# Changing a nanobody against a DUF1801 domain-containing protein

The nanobody covered a surface of its target, a DUF1801 domain-containing protein, made of strands and loops with helices alongside. Aromatic and aliphatic side chains made up much of this surface, with a few charged residues among them.

Target sequence: MTDPRVEEYLAGLADLDARVLPRVQEVRSIVAELAPEAVESFSYGLVGWKLRRKPLLYVGGFARHVGLYATPSGHEAFAAELSQYKQGKGSVQLPLDRDLPTDLVRRIVAFRVEQVAGG

Starting nanobody: QVQLQESGGGLVQAGGSLRLSCAASAAIDSLDGMGWYRQAPGKERAAAAAAPLGGGGWAADSVKGRFTISRDNAKNTVYLQMNSLKPEDTAVYYCAALDFGDSFTEYWGQGTQVTVSS

Here is the predicted structure of the unmutated complex.
């Protein structure tokens, strides 16, 4: 079941830098591939997923970056590779002036899937 | 457990402004998302503005350009600045917080009434 707010949000990303929407869509594609049973929704200004009713991760588009929210433990698991990016408690800012680190994003999503499935 | 308390609602004429406050019982920079929701009479509760941790702010199309969410970490308070108010903005406004930790937890305030008269 897809939250209709996701489509509204994505439409609004067109008002930002042209690189934002494709990158958010790329993250959505990765989650759909790695967690096909995850339910996508819109909460707190972010596109998010739950797998087995547990939060998996969230993504958002901003003026100069894409934000990935993979929980504190997800962050810690990739701390060395994420050290080059600006970070919050459970978030990382992936700036638009560099390529989206697609392989790293895939590994983070896969790690979160294992955490949720194993929990 | 996080407790949220809204204040600042009231009656205001169309075109006016209000600033809502949401005091939190825990440090707001430890919460992954903060937001304001509203429920107009006979309508479902809908998101008005949100401030995910890590940057930026989001506002629904119906209030974009008029409402601004902000945080004051020193006071553990989230604000909603509402400008150019319209009668359609009349609703109960709720503060909400999200903790994305290893458990998904949502916290909600009790709500504060905003009434915009023409």
């Amino acid at each position: 079941m897809t939250d209709p707010r996701v489509e509204e949000y994505l439409a609004g990303l067109a008002d930002l830098d042209a690189r934002v929407l494709p990158r958010v869509q790329e993250v959505r594609s990765i989650v759909a591939e790695l967690a096909p049973e995850a339910v996508e929704s819109f909460s707190y200004g972010l596109v998010g997923w739950k797998l087995r009713r547990k939060p998996l991760l969230y993504v958002g588009g901003f003026a100069r970056h894409v934000g990935l929210y993979a929980t504190p433990s997800g962050h810690e698991a990739f701390a060395a590779e994420l050290s080059q990016y600006k970070q919050g408690k459970g978030s990382v800012q992936l700036p638009l002036d560099r390529d989206l680190p697609t392989d790293l994003v895939r590994r983070i999503v896969a790690f979160r899937v294992e955490q949720v499935a194993g929990g | 457990q996080v407790q949220l308390q809204e204040s600042g609602g009231g009656l205001v004429q169309a075109g006016g402004s209000l600033r809502l406050s949401c005091a939190a019982s825990a440090a707001i920079d430890s919460l992954d998302g903060m937001g304001w929701y509203r429920q107009a009479p006979g309508k479902e509760r809908a998101a008005a503005a949100a401030a995910p941790l890590g940057g930026g702010g989001w506002a629904a199309d119906s209030v974009k350009g008029r409402f601004t969410i902000s945080r004051d970490n020193a006071k553990n308070t989230v604000y909603l600045q509402m400008n150019s108010l319209k009668p359609e903005d009349t609703a109960v406004y709720y503060c909400a917080a999200l903790d994305f930790g290893d458990s998904f937890t949502e916290y909600w305030g009790q709500g504060t009434q905003v009434t915009v008269s023409s």

All structures and all shifts in binding described here came from computation, not from experiment. Positions are counted sequentially along each chain, without an antibody numbering scheme.

In the starting model, binder A50, A96, L98 and E106 gathered around target Y44. Binder P52 lay against target L46 and F62, W58 against Y9 and F42, and F104 against P55. Each round altered the incumbent, the best design up to that point.

Round 1. Changing S to L at position 30 and G to W at position 35, both in CDR1, was predicted to weaken binding. Binder S30 had only grazed target K89, and G35 had made no steady contact. The variant could not be placed reliably, so crowding by the tryptophan is only a possible explanation.

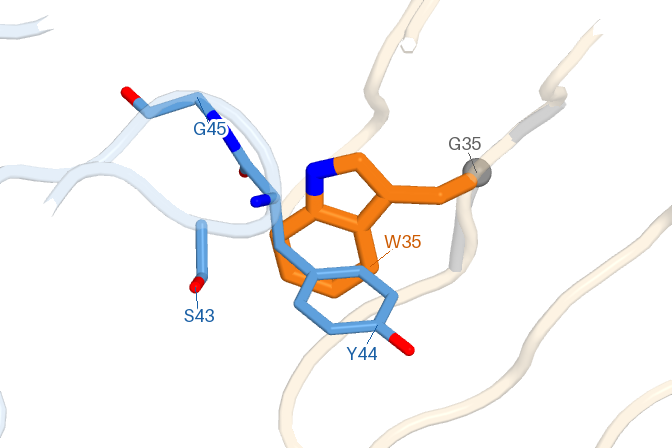
G to W at position 35, overlaid on the earlier pose near target S43, Y44 and G45, with the old side chain gray, the new one orange and target residues blue. Only one of the repeated predictions is pictured each time, with dashes for its possible hydrogen bonds; only those that persist from model to model count as bonds in the text.

Round 2. G to D at position 55 in CDR2, with E to W at position 106 in CDR3, was computed to be unfavorable. Binder G55 had brushed target F62, while E106 had both packed against and hydrogen-bonded to target Y44. Tryptophan cannot accept that bond as a carboxylate does, which may have mattered, but the new pose was uncertain.

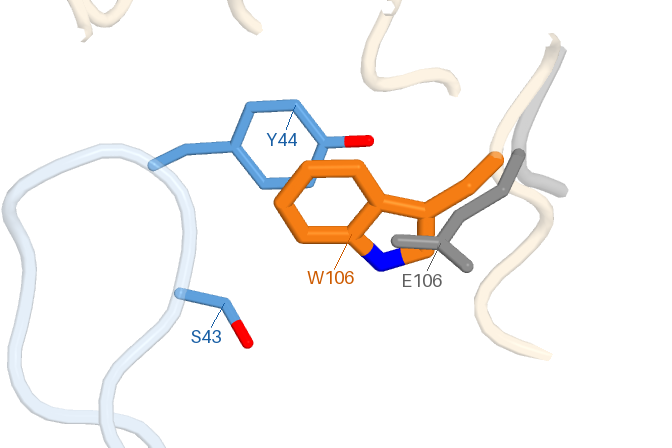
E to W at position 106, overlaid on the earlier pose beside target S43 and Y44.

Round 3. M to Y at position 34 in CDR1 and G to N at position 55 left predicted binding about the same. The tyrosine, like the methionine, only skimmed target Y44. The asparagine rested more fully on target F62 than glycine had, yet the pair was not kept.

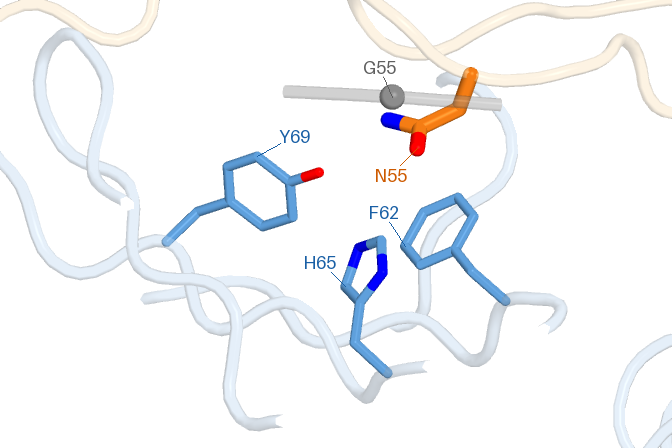
G to N at position 55, with target F62, H65 and Y69.

Round 4. With A to K at position 50 in CDR2 and F to Y at position 100 in CDR3, the nanobody was predicted to bind more weakly. Binder A50 had sat against target Y44, and F100 against L46, Y58 and Y69. Both changes brought polar groups to largely nonpolar contacts, a plausible cost, though no trustworthy pose emerged to check it.

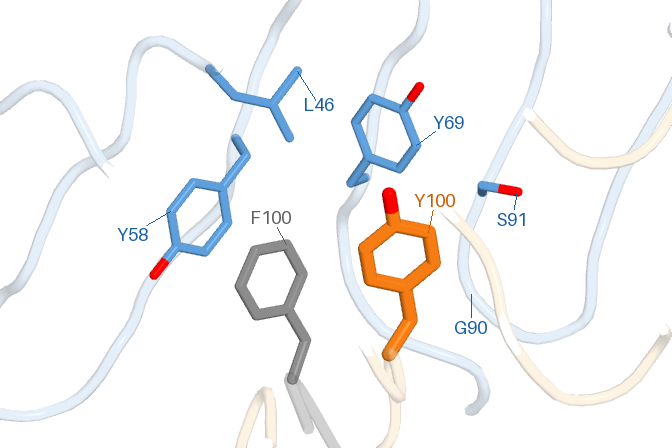
F to Y at position 100, among target L46, Y58, Y69, G90 and S91.

Round 5. Two CDR3 changes, D to F at position 99 and F to Y at position 104, were together expected to hurt. Binder D99 had lightly touched target K89, and F104 had packed against target P55. Removing a negative charge near a lysine could be costly, but the variant's placement was too doubtful to show a cause.

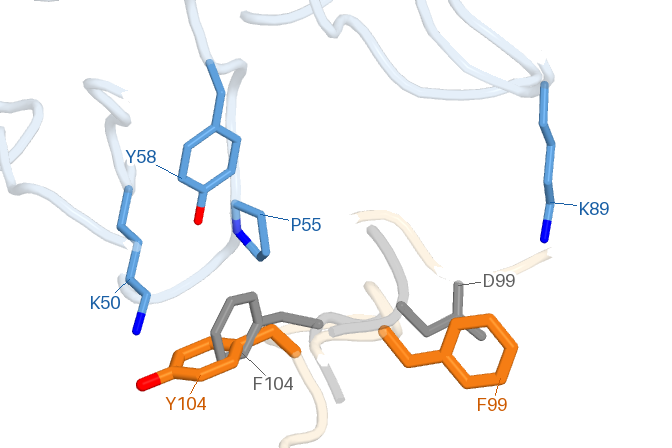
D to F at position 99 and F to Y at position 104, overlaid on the earlier pose with target K50, P55, Y58 and K89.

Round 6. F to V at position 100 was predicted to tighten binding, and this variant became the incumbent. The phenylalanine had reached target L46, Y58 and Y69, whereas valine kept Y69 and met G90. A compact, branched side chain probably let CDR3 settle closer to the target's loop at G90.

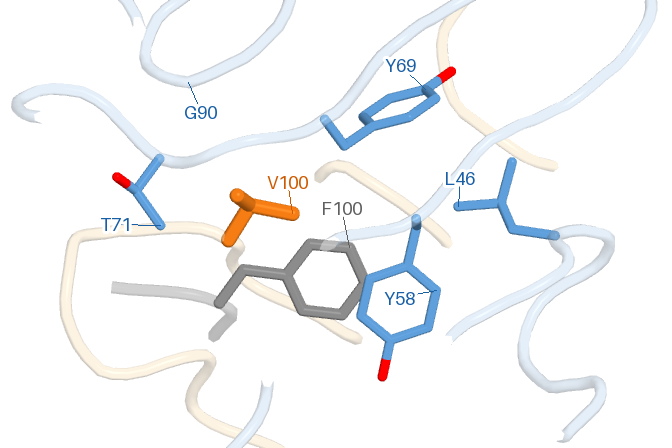
F to V at position 100, with target L46, Y58, Y69, T71 and G90.

Round 7. L to Y at position 98 in CDR3 was computed to be strongly unfavorable. The incumbent's leucine lay against target Y44 and Y58, and the variant had no dependable pose. A rigid ring tipped with a hydroxyl may have fitted poorly where the more pliable leucine had sat.

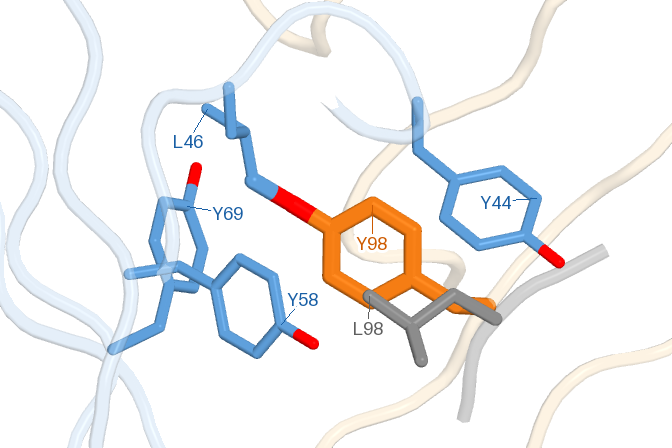
L to Y at position 98, near target Y44, L46, Y58 and Y69.

Round 8. W to K at position 58 in CDR2, combined with L to F at position 98, gave weaker predicted binding. The phenylalanine retained target Y44 and Y58 and added L46, but the lysine lost the tryptophan's packing against target F42. Hydrogen bonds involving backbone atoms also vanished between binder L53 and target Y69 and between binder D61 and target E8, although D61 no longer sat close to E8's like charge. The losses apparently outweighed the gains.

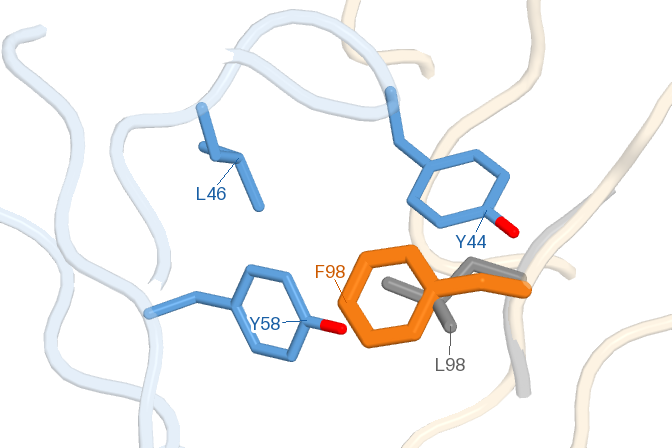
L to F at position 98, with target Y44, L46 and Y58.

Round 9. G to K at position 33 in CDR1 was expected to hurt badly. The glycine had made only a glancing contact with target Y44, and the lysine variant could not be positioned with confidence. Burying a charge beside this aromatic surface is one likely reason.

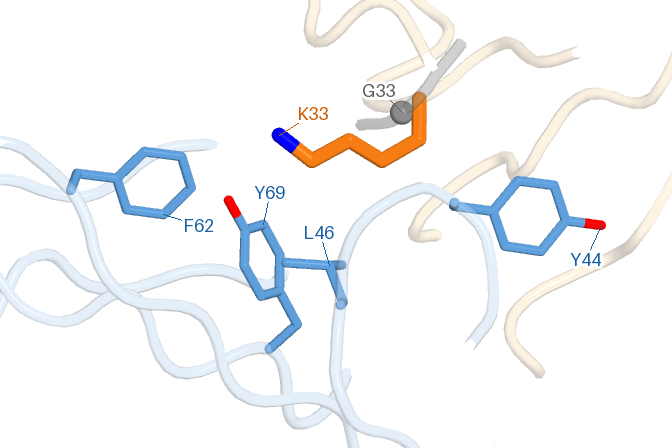
G to K at position 33, near target Y44, L46, F62 and Y69.

Round 10. P to F at position 52 and A to S at position 59, both in CDR2, were predicted to make binding much weaker. The phenylalanine kept the proline's contacts with target G45, L46 and F62 and added Y44, while position 59 had no steady contact either way. Hydrogen bonds from binder L53 to target Y69 and binder D102 to target T71 disappeared. The larger ring may have nudged the binder out of place.

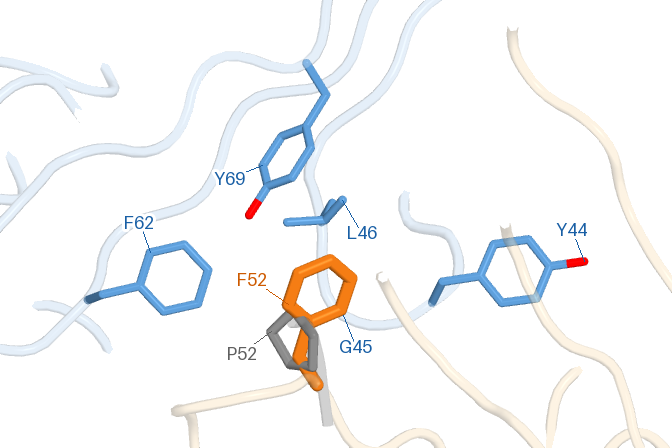
P to F at position 52, with target Y44, G45, L46, F62 and Y69.

Round 11. The pairing of S to W at position 30 with E to V at position 106 was computed to be unfavorable. The tryptophan reached target K89 no better than serine had. Valine still packed against target Y44, now joined by binder Y37, but could not make the glutamate's hydrogen bond, and the L53 bond to target Y69 also went. As in round 2, losing the glutamate may have contributed.

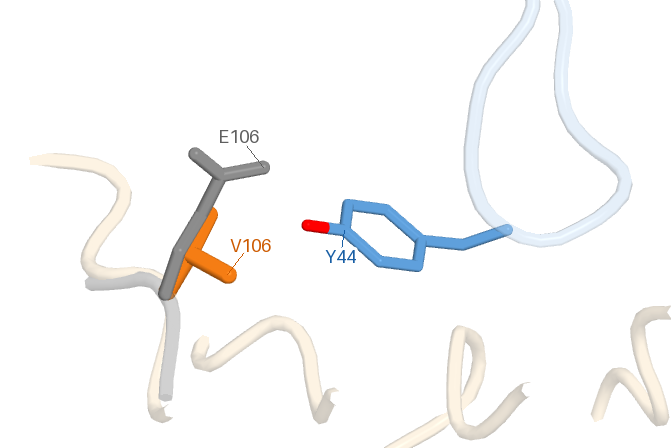
E to V at position 106, beside target Y44.

Round 12. A variant with G to F at position 33 and P to A at position 52 was predicted to bind more weakly. The new ring spread over target Y44, L46 and Y69, while alanine kept only F62 of the proline's partners. Binder A96 left target Y44, and L53 lost its bond to Y69. The ring may have displaced its neighbors, though the two changes could not be separated.

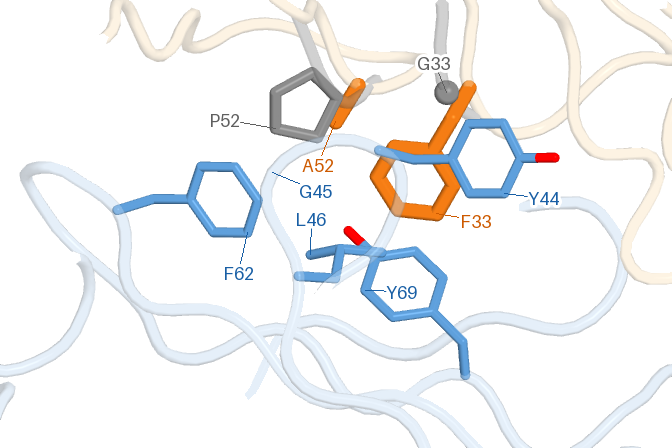
G to F at position 33 and P to A at position 52, with target Y44, G45, L46, F62 and Y69.

Round 13. D to L at position 32 and G to L at position 33, both in CDR1, made no real difference to computed binding, and the incumbent stayed. Position 32 lost its packing against target Y69, while binder L33 and Y37 gained packing against target Y44. These effects may have canceled. Evidently position 33 could hold an uncharged side chain of moderate size, at least in this pairing.

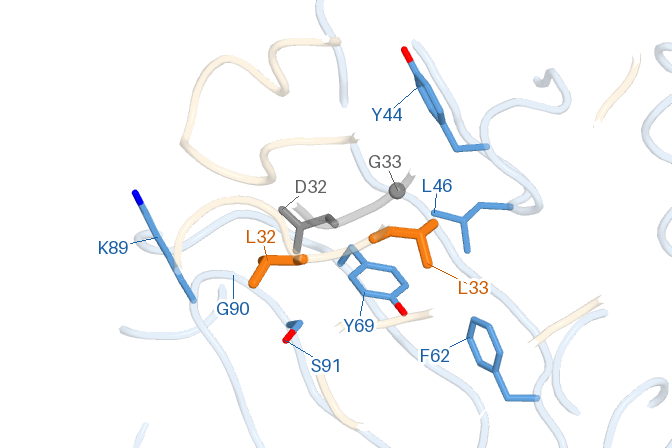
D to L at position 32 and G to L at position 33, with target Y44, L46, F62, Y69, K89, G90 and S91.

Round 14. A to H at position 50 with G to Y at position 55 was expected to hurt. The binder shifted, and position 50 moved from target Y44 to R5. The new tyrosine covered target F42, Y44 and G45, hydrogen-bonding to the G45 backbone, and binder W108 also engaged Y44. Binder P52, however, abandoned target G45, L46 and F62 for F42, suggesting that the new contacts did not compensate for the original seating.

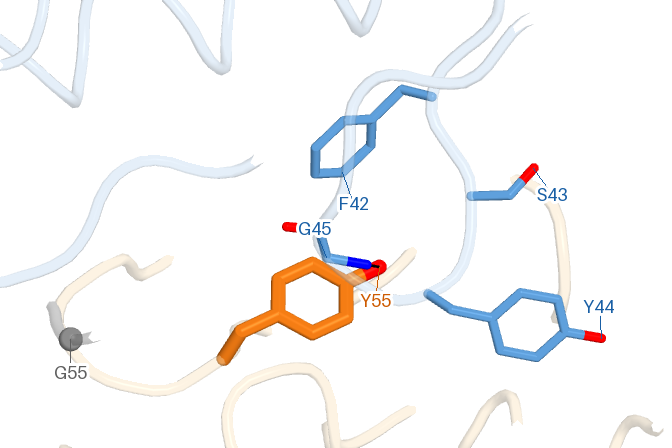
G to Y at position 55, with the old binder overlaid on the new pose beside target F42, S43, Y44 and G45.

Round 15. P to A at position 52 and A to L at position 59 were predicted to make binding much tighter, and both were carried forward. Alanine packed against target L46 and F62 and formed a backbone-to-backbone hydrogen bond with Y44, plausibly helped by the amide hydrogen that proline lacks. The gain came despite the loss of the L53 and D61 hydrogen bonds and of A96's packing against target Y44. Binder L59 made no steady contact, but an indirect role remained possible, especially as the same alanine had shown no such bond alongside F33 in round 12.

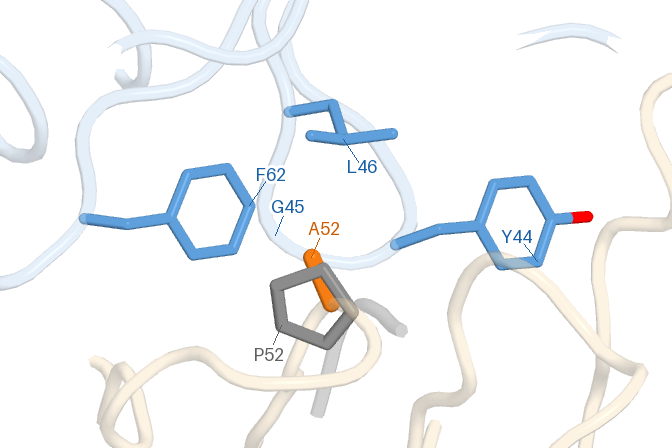
P to A at position 52, with target Y44, G45, L46 and F62.

Round 16. M to V at position 34 together with D to E at position 99 was computed to be favorable, giving a new incumbent. Position 34 still only skimmed target Y44, and the salt bridge that D99 had by then formed with target K89 dwindled to a light touch. Binder F104, meanwhile, gained packing against target Y69 and A70. The benefit may have come from a resettled CDR3, and neither change could be credited alone.

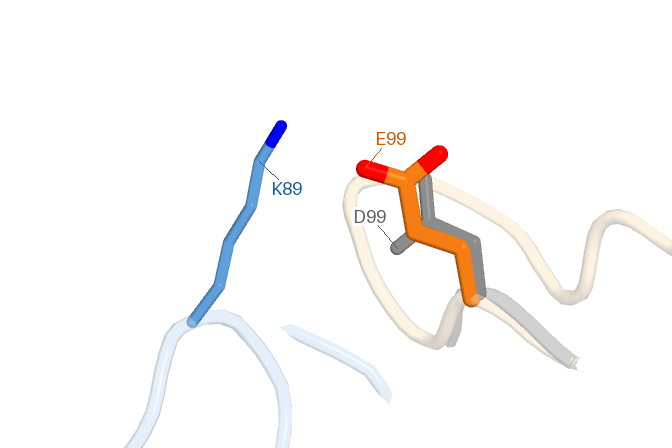
D to E at position 99, near target K89.

Round 17. A to G at position 50 was predicted to weaken binding. The alanine had packed against target F42 and Y44, whereas glycine merely grazed Y44 and G45, and binder A52 also lost packing against G45. The methyl group probably filled a small but useful space.

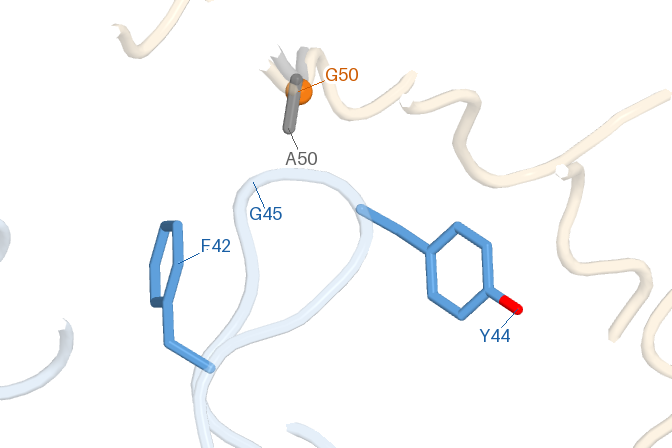
A to G at position 50, with target F42, Y44 and G45.

The best design overall came from round 16 and carried V34, A52, L59, E99 and V100. It had a confidently modelled interface and was predicted to bind much more tightly than the starting nanobody.

Final nanobody: QVQLQESGGGLVQAGGSLRLSCAASAAIDSLDGVGWYRQAPGKERAAAAAAALGGGGWLADSVKGRFTISRDNAKNTVYLQMNSLKPEDTAVYYCAALEVGDSFTEYWGQGTQVTVSS

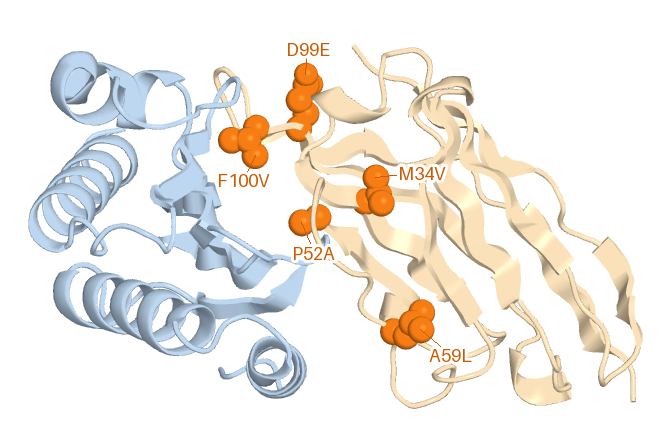
The whole final complex, with the target pale blue, the binder pale orange and the side chains that differ from the start as orange spheres.

For this target, the predictions favored a close, mostly nonpolar fit around its Y44. Binder A50, A96 and L98 packed there, E106 added a hydrogen bond, and A52 bonded backbone to backbone while lying against target G45, L46 and F62. Position 100 favored a compact valine, which met target Y69 and T71 and formed a backbone hydrogen bond with G90. Aromatic side chains served at binder W58, against target R5 and F42, and at F104, across target P55 to Y58 and Y69 to T71.

The clearest things to avoid were lysine at binder position 33, tyrosine at 98 and glycine at 50, each computed to be unfavorable on its own. Paired changes also argued, less directly, against larger residues at 50, a ring at 52, and replacing W58 or E106. Extra bulk often added contacts without improving predicted binding, so the models favored small side chains at 50, 52 and 100 that let the backbones approach closely.